# Side-chain changes in a minibinder against a ricin B lectin domain-containing protein from Clathrus columnatus

Target sequence: MSIVRIPPGTYSIESIKYSGRVIDLQGSSPVAGTPIITFNNNSTANQIWNLQYTDEKALIFTLQAASPSSNAFSPSVSPGAKLVGTPLQLIGLQARATGGASVYQIIAPTQPGTQDLALVAGPNNGDQIEFRVLIASDPAQQWRFNSLG

Starting binder, 72 residues: NDEEEESEEIEKYFPRVIKKQEEFLEKMKKKAEKQDNPEEKEKLMKNYKIAKKQFEEFKESWKKQMEKRKKQ

Predicted starting complex, target first:
Amino acid sequence: MSIVRIPPGTYSIESIKYSGRVIDLQGSSPVAGTPIITFNNNSTANQIWNLQYTDEKALIFTLQAASPSSNAFSPSVSPGAKLVGTPLQLIGLQARATGGASVYQIIAPTQPGTQDLALVAGPNNGDQIEFRVLIASDPAQQWRFNSLG
Amino acid sequence: NDEEEESEEIEKYFPRVIKKQEEFLEKMKKKAEKQDNPEEKEKLMKNYKIAKKQFEEFKESWKKQMEKRKKQ
């Protein structure tokens, strides 16, 4: 599967496996290193993400919480790496299509021929999102991007 | 051809972003140093230090990925 373009815009990003839970900047904290978790959807600004491209050729985008304006980021590109908030603005993510409408895997930009890593929702409300080895059929690695306009 | 183009763009990605990200970190540092309010200065400097550490970890992680690619 190839890298695809999600339209830039504002989204609630919902776990396919754990319906009703969305990507959430824990506690609405602007502190670098704040965990990014899956959490019951309450439509607060720390659960609303602005998608913007930082590299149109590689289709790399950032996800920035609407408030506080932290970007989703992992300092490691290895299995088990935790997703955190950061003031860093240029290091981003890519998307792979899943065949479902507005459903994508969110992946780390990695060298071709190396291990592909996708964001995984944990089973419990409030679990921190991690990168894990990409498994195309795993619904815990699939996210619905619900456009908010 | 699409796979080759994607591979080439990913290989070029990190060099493109490193320079710009270093410049951004320097701006964060200067903004923190310029803050007159001691409490706000401490917050900004702490956030800068964490962000810098995050970026150094990212650079190391990317470097290790390059080493694995060469071995394979």

Two binder helices lay across a site formed largely by target loops. Helix 1 ran from target Pro112, past Asp55 and Ile60, to the Pro87–Gly92 segment. Helix 2 ran from target Ala32, over Phe73 and Pro75, to the Pro109–Gln111 stretch. All structures and all shifts in binding were computed, and none was checked by measurement. Each trial modified the current lead, initially the starting binder.

Trial 1. Phe55Tyr/Ser61Tyr was expected to hurt and was dropped. Tyr55 still touched target Leu88 but left Ile91, perhaps because a hydroxyl suited that nonpolar patch poorly. Ser61 had hydrogen-bonded to the backbone of target Val77, whereas the much larger tyrosine bonded to that of Pro109. Nearby, binder Phe58 lost contact with target Pro75.

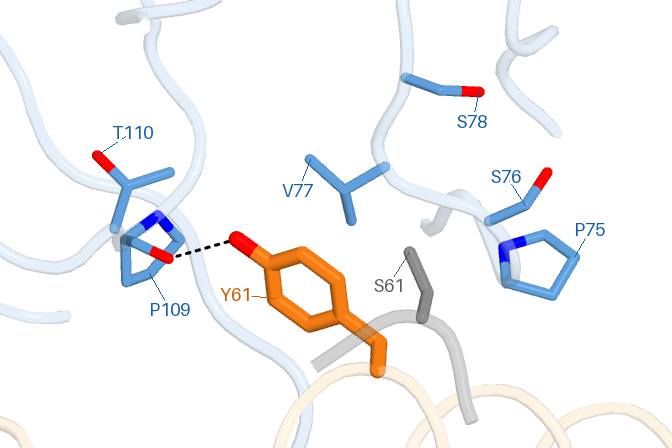
Ser61Tyr beside target Ser76, Val77 and Pro109, with the old side chain gray, the new one orange and target residues blue. The close-ups each come from a single predicted structure, whose polar contacts are dashed; the discussion ignores those that don't recur across predictions.

Trial 2. Phe24Tyr/Ala51Gly/Glu57Tyr was inferior by the score and was not kept. The ring at position 24 traded target Pro87 for Leu90, while Tyr57 rested on target Pro75 as glutamate had. Gly51 lacked the methyl that had met target Pro87 and Leu88. Thinner packing around that proline, and glycine's low helix propensity, may have contributed.

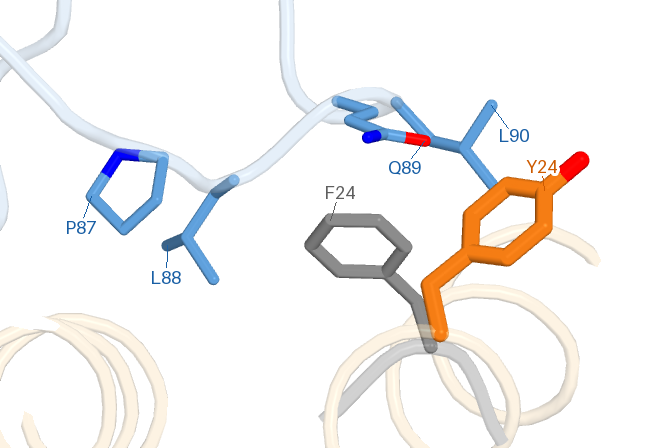
Phe24Tyr with target Pro87, Leu88, Gln89 and Leu90.

Trial 3. Glu9Tyr/Gln21Pro was expected to reduce affinity sharply and was rejected. Gln21 had hydrogen-bonded to the backbone of target Gln89 and Leu90. Proline, which cannot donate such bonds and tends to distort helices, made no lasting contact. Position 9 moved from target Lys57 and Ala58 to Pro112, suggesting that helix 1 had shifted.

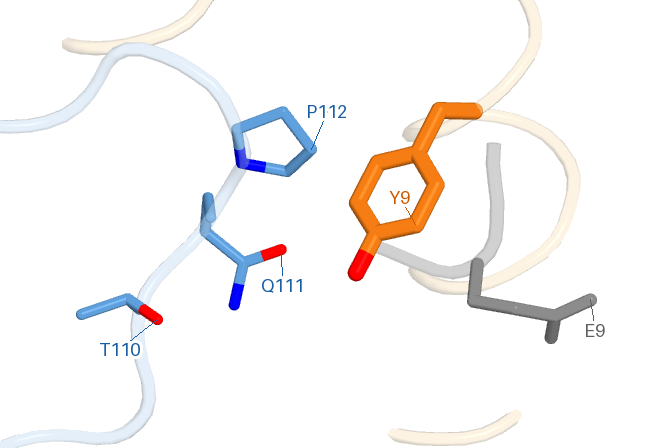
Glu9Tyr near target Thr110, Gln111 and Pro112, with the old binder overlaid on the new pose.

Trial 4. Ser7Gln/Arg16Ala/Gln65Leu was expected to hurt, so the current lead stood. Ala16 gave up the salt bridge to target Asp55, and Gln7 only grazed target Pro112, where serine had packed. Leu65 retained target Val77 but lost Thr110 and the hydrogen bond to the Gln111 backbone. Any of these losses could have mattered.

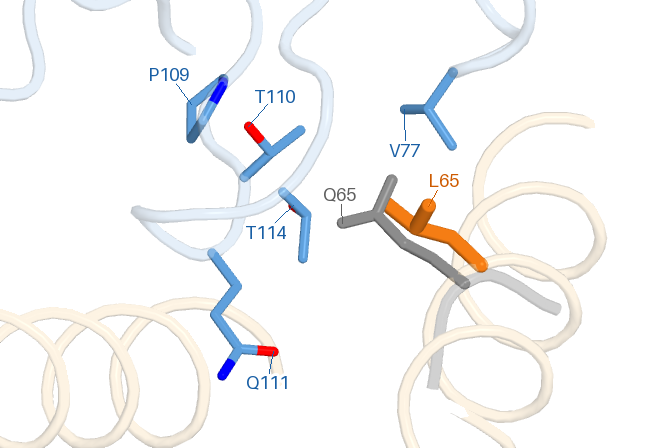
Gln65Leu with target Val77, Thr110 and Gln111.

Trial 5. Glu9Gln/Ile50Tyr was inferior by the score and was discarded. Gln9 removed a negative charge near target Asp55, and Tyr50 extended its packing from target Ala32 to Gly33. These apparently favorable contacts did not explain the result, although binder Gln21 and Arg69 lost hydrogen bonds to target Leu90 and Gln111, respectively.

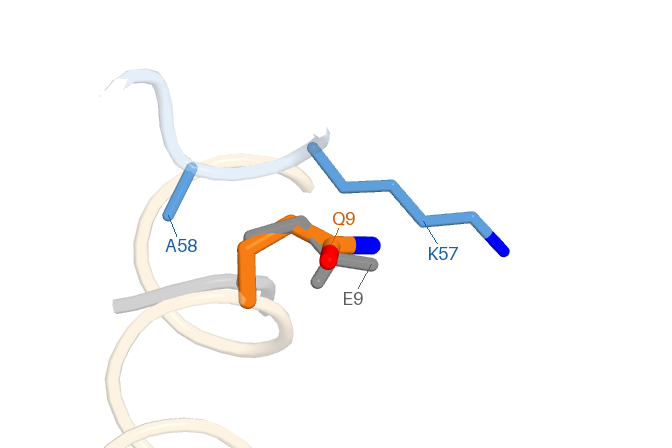
Glu9Gln beside target Lys57 and Ala58.

Trial 6. Asn47Gln/Phe58Trp was expected to leave affinity about unchanged and was not adopted. The longer amide at 47 bonded to the backbone of target Pro30 as well as Ala32. Trp58 reproduced phenylalanine's contacts with target Phe73, Pro75 and Ile91. Binder Trp62, however, parted from target Pro109–Gln111, possibly offsetting any gain.

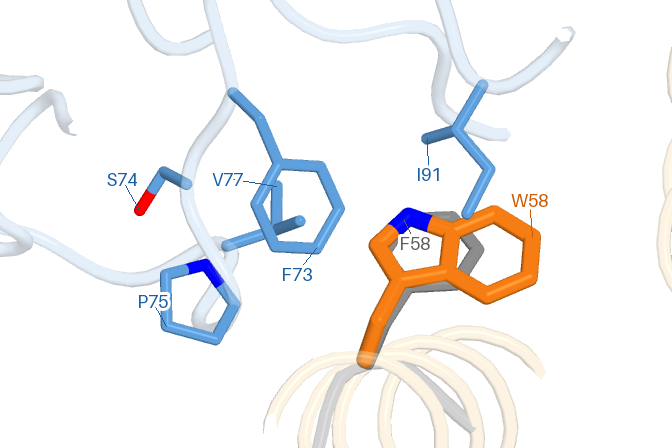
Phe58Trp among target Phe73, Pro75 and Ile91.

Trial 7. Asn47Gln/Gln65Glu was expected to reduce affinity and was dropped. Position 47 moved its hydrogen bond from the backbone of target Ala32 to that of Pro30. Glu65 kept only target Val77, losing Thr110 and Gln111, plausibly because a carboxylate cannot replace an amide as a hydrogen-bond donor. Binder Arg69 also lost its bond to target Gln111.

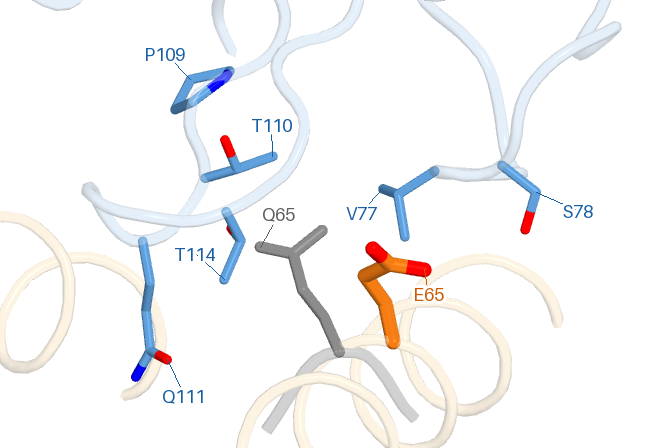
Gln65Glu with target Val77, Thr110 and Gln111.

Trial 8. Phe58Trp/Arg69Phe was superior by the score and became the current lead. Trp58 again preserved the packing against target Phe73, Pro75 and Ile91. Phe69 replaced arginine's hydrogen bond to target Gln111 with packing against Gln111 and Thr114. A flat ring may have suited this loop better than a flexible charged chain, but neither change was tested alone.

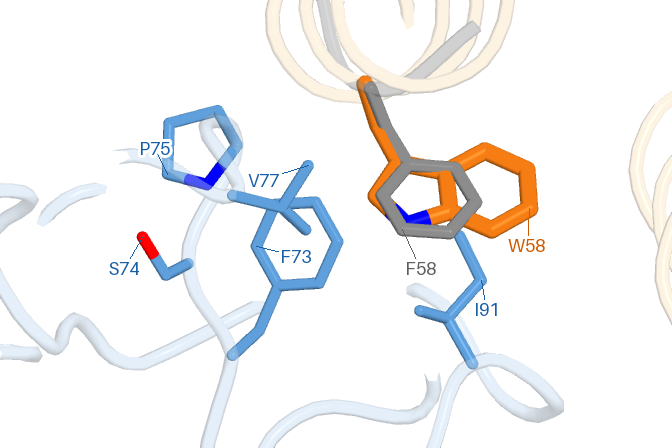
Phe58Trp with target Phe73, Pro75, Val77 and Ile91.

Trial 9. Glu3Gly/Gln21His was expected to hurt and was not kept. In the current lead, Gln21 touched only target Leu88; histidine added Leu90, Ile91 and hydrogen bonds to the Gln89 and Leu90 backbone. The cost may have lain elsewhere, since Gly3 nearly lost glutamate's contact with target Pro112 and binder Phe55 left target Ile91.

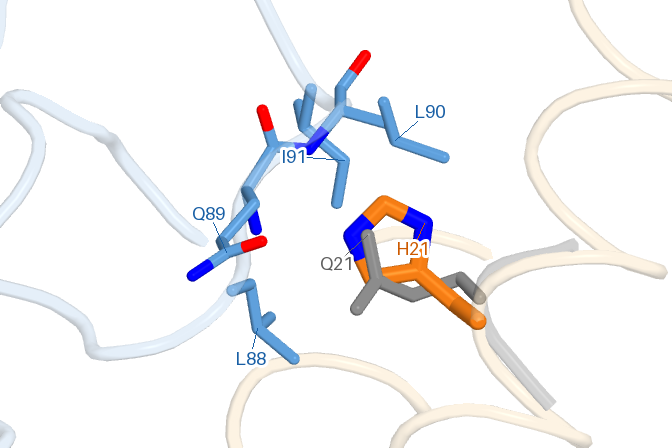
Gln21His along target Leu88, Gln89, Leu90 and Ile91.

Trial 10. Gln54Arg/Phe69Asn was far inferior by the score and was rejected. Arg54 kept target Phe73 and reached Pro75, but lost glutamine's hydrogen bond to Thr86. The small, polar Asn69 only brushed the target Gln111–Thr114 loop that phenylalanine had covered. Helix 2 thus appeared to loosen at two separate points.

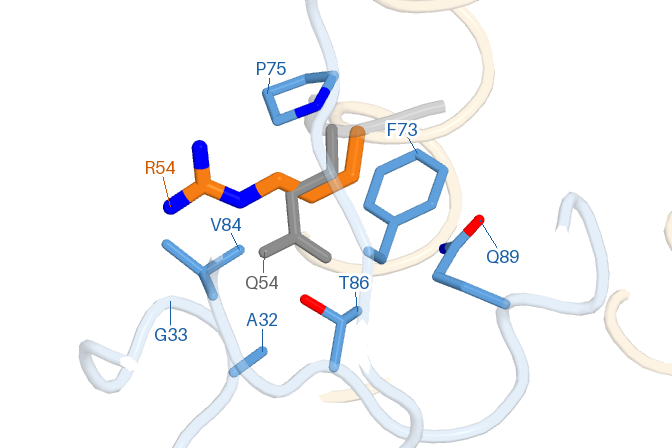
Gln54Arg with target Phe73, Pro75 and Thr86.

Trial 11. Glu3Asp/Ser7Gly/Gln21Asn was expected to enhance affinity, and all three changes were carried forward. Asp3 stayed against target Pro112, while Gly7 gave up serine's packing there and bonded to target Gln111 through its own backbone. Asn21 kept target Leu88 and added packing and a backbone hydrogen bond at Gln89, suggesting that the shorter amide fitted well. Binder Arg16 and Gln54 gained bonds to the backbone of target Thr54 and Gly85, respectively, although binder Gln65 lost its bond to target Gln111.

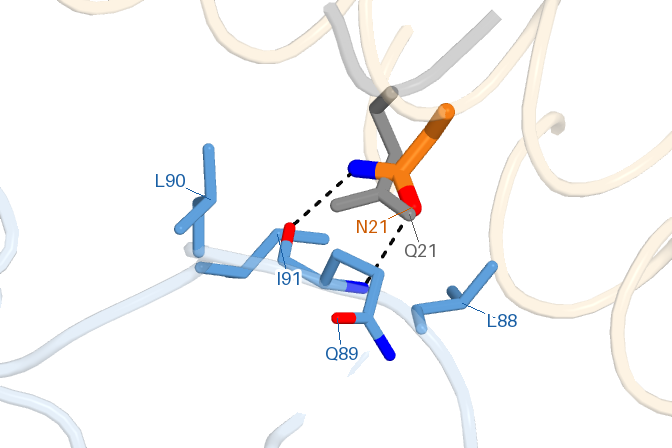
Gln21Asn beside target Leu88, Gln89 and Leu90.

Trial 12. Phe24Arg/Gln54Ile was expected to hurt greatly, and the current lead remained. Ile54 lay against target Ala32, Phe73 and Pro75, but its hydrocarbon side chain could not maintain glutamine's hydrogen bonds to Gly85 and Thr86. Arg24 bonded to target Gln89 while abandoning Pro87, which phenylalanine had covered. The new contacts apparently did not make up for the old.

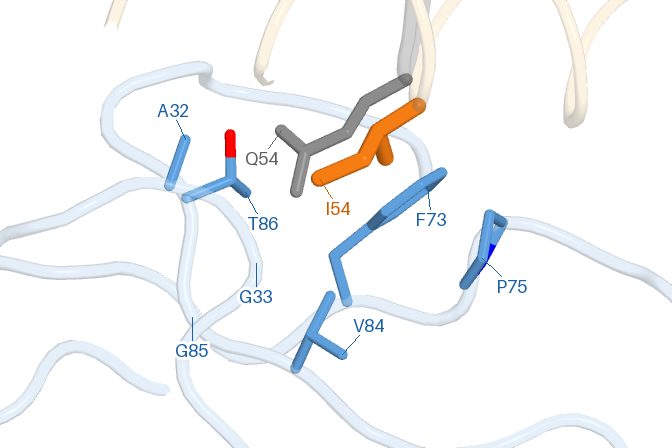
Gln54Ile among target Ala32, Phe73, Gly85 and Thr86.

Trial 13. Ile10Leu/Gln65Asn was expected to help and entered the current lead. Leu10 kept target Gln111 and also reached the nonpolar ring of Pro109. Whereas Gln65 had touched only target Thr110, asparagine also hydrogen-bonded to the Gln111 backbone and to Thr114. Binder Lys68 engaged target Thr114 too, so both helices seemed to hold this loop more closely.

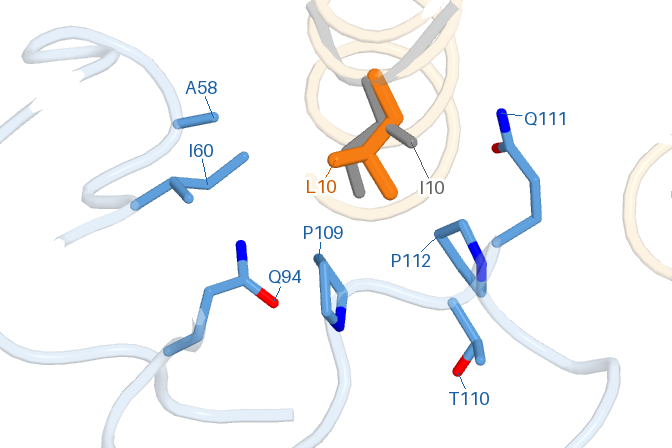
Ile10Leu with target Pro109, Gln111 and Pro112.

Trial 14. Glu6Tyr/Ala51Val was about level by the score and was not adopted. Tyr6 retained target Pro112, reached Ala58, and hydrogen-bonded to Gln94 and the Thr110 backbone. Val51 added target Leu88 to Pro87. These gains may have been cancelled as binder Gly7, Leu25 and Met28 lost their contacts with target Gln111, Leu88 and Pro87, respectively.

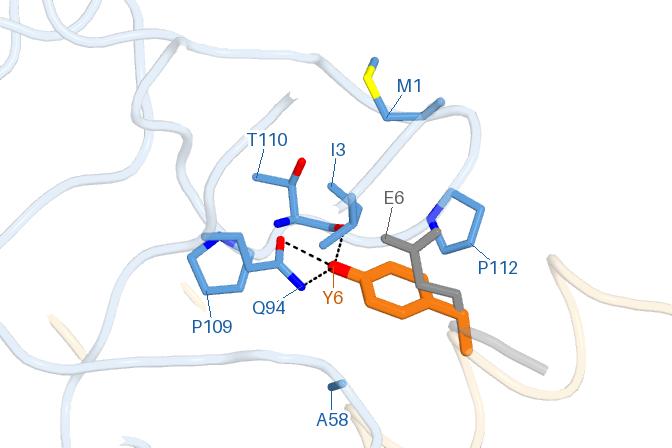
Glu6Tyr near target Ala58, Gln94, Thr110 and Pro112.

Trial 15. Lys20Ser/Trp58Val/Asn65Tyr was expected to reduce affinity substantially and was discarded. Ser20 scarcely reached target Leu90, where lysine had packed, and Val58 kept target Phe73 and Pro75 but lost Ile91. Both side chains were probably too short. Tyr65 bonded to the backbone of target Val77 in place of asparagine's partners, Gln111 and Thr114.

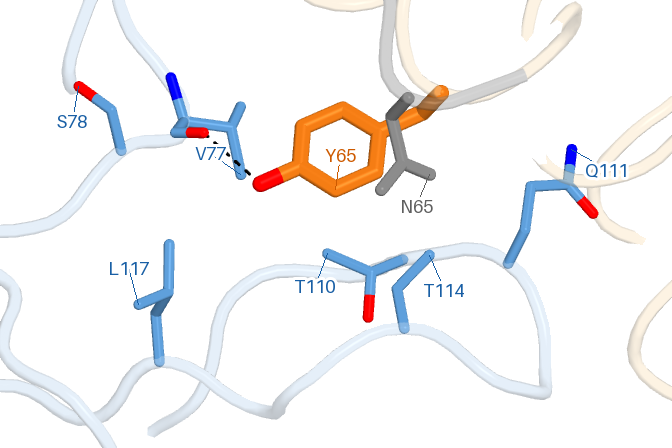
Asn65Tyr with target Val77, Thr110, Gln111 and Thr114.

Trial 16. Gln54Tyr/Trp58Gln was far inferior by the score and was rejected. Tyr54 packed against target Gly33, Phe73 and Pro75 but forfeited the hydrogen bonds to Gly85 and Thr86. Gln58 kept tryptophan's partners and added bonds to the backbone of target Ser74 and Ile91, yet offered less nonpolar surface, a possible penalty. Binder Tyr13 and Arg16 also lost their bonds to the target backbone.

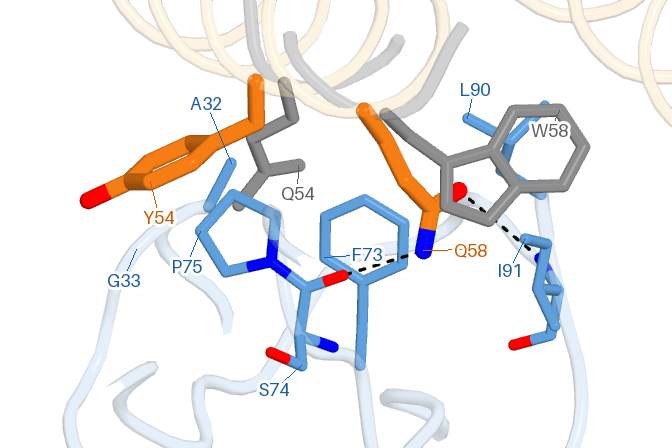
Gln54Tyr/Trp58Gln among target Gly33, Phe73, Pro75 and Ile91.

The best design came from trial 13 and was far superior to the start by the score, with a confidently predicted interface. It carried Glu3Asp/Ser7Gly/Ile10Leu/Gln21Asn/Phe58Trp/Gln65Asn/Arg69Phe.

Final binder: NDDEEEGEELEKYFPRVIKKNEEFLEKMKKKAEKQDNPEEKEKLMKNYKIAKKQFEEWKESWKKNMEKFKKQ

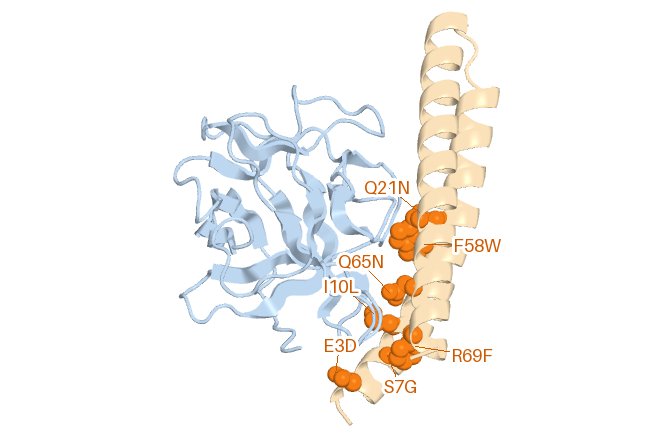
The final complex, with the target pale blue, the binder pale orange and side chains that differ from the start as orange spheres.

Because changes always came in groups, preferences at single positions remained inferences. The predictions favored amides at three binder positions: Asn21 at the backbone of target Gln89, Gln54 at target Gly85 and Thr86, and Asn65 at target Gln111 and Thr114. They also favored nonpolar cover, with an aromatic ring at 58 spanning target Phe73, Pro75 and Ile91, Phe69 on the target Gln111–Thr114 loop, Phe24 on target Pro87, and Leu10 on target Pro109. Binder Tyr13 and the salt bridge from Arg16 to target Asp55 were retained from the start.

The predictions disfavored designs with proline at 21, glycine at 51, valine or glutamine at 58, or leucine, glutamate or tyrosine at 65. Most consistently, they argued against replacing binder Gln54: arginine, isoleucine and tyrosine each added packing, lost the hydrogen bond to target Thr86, and accompanied a large fall in predicted affinity.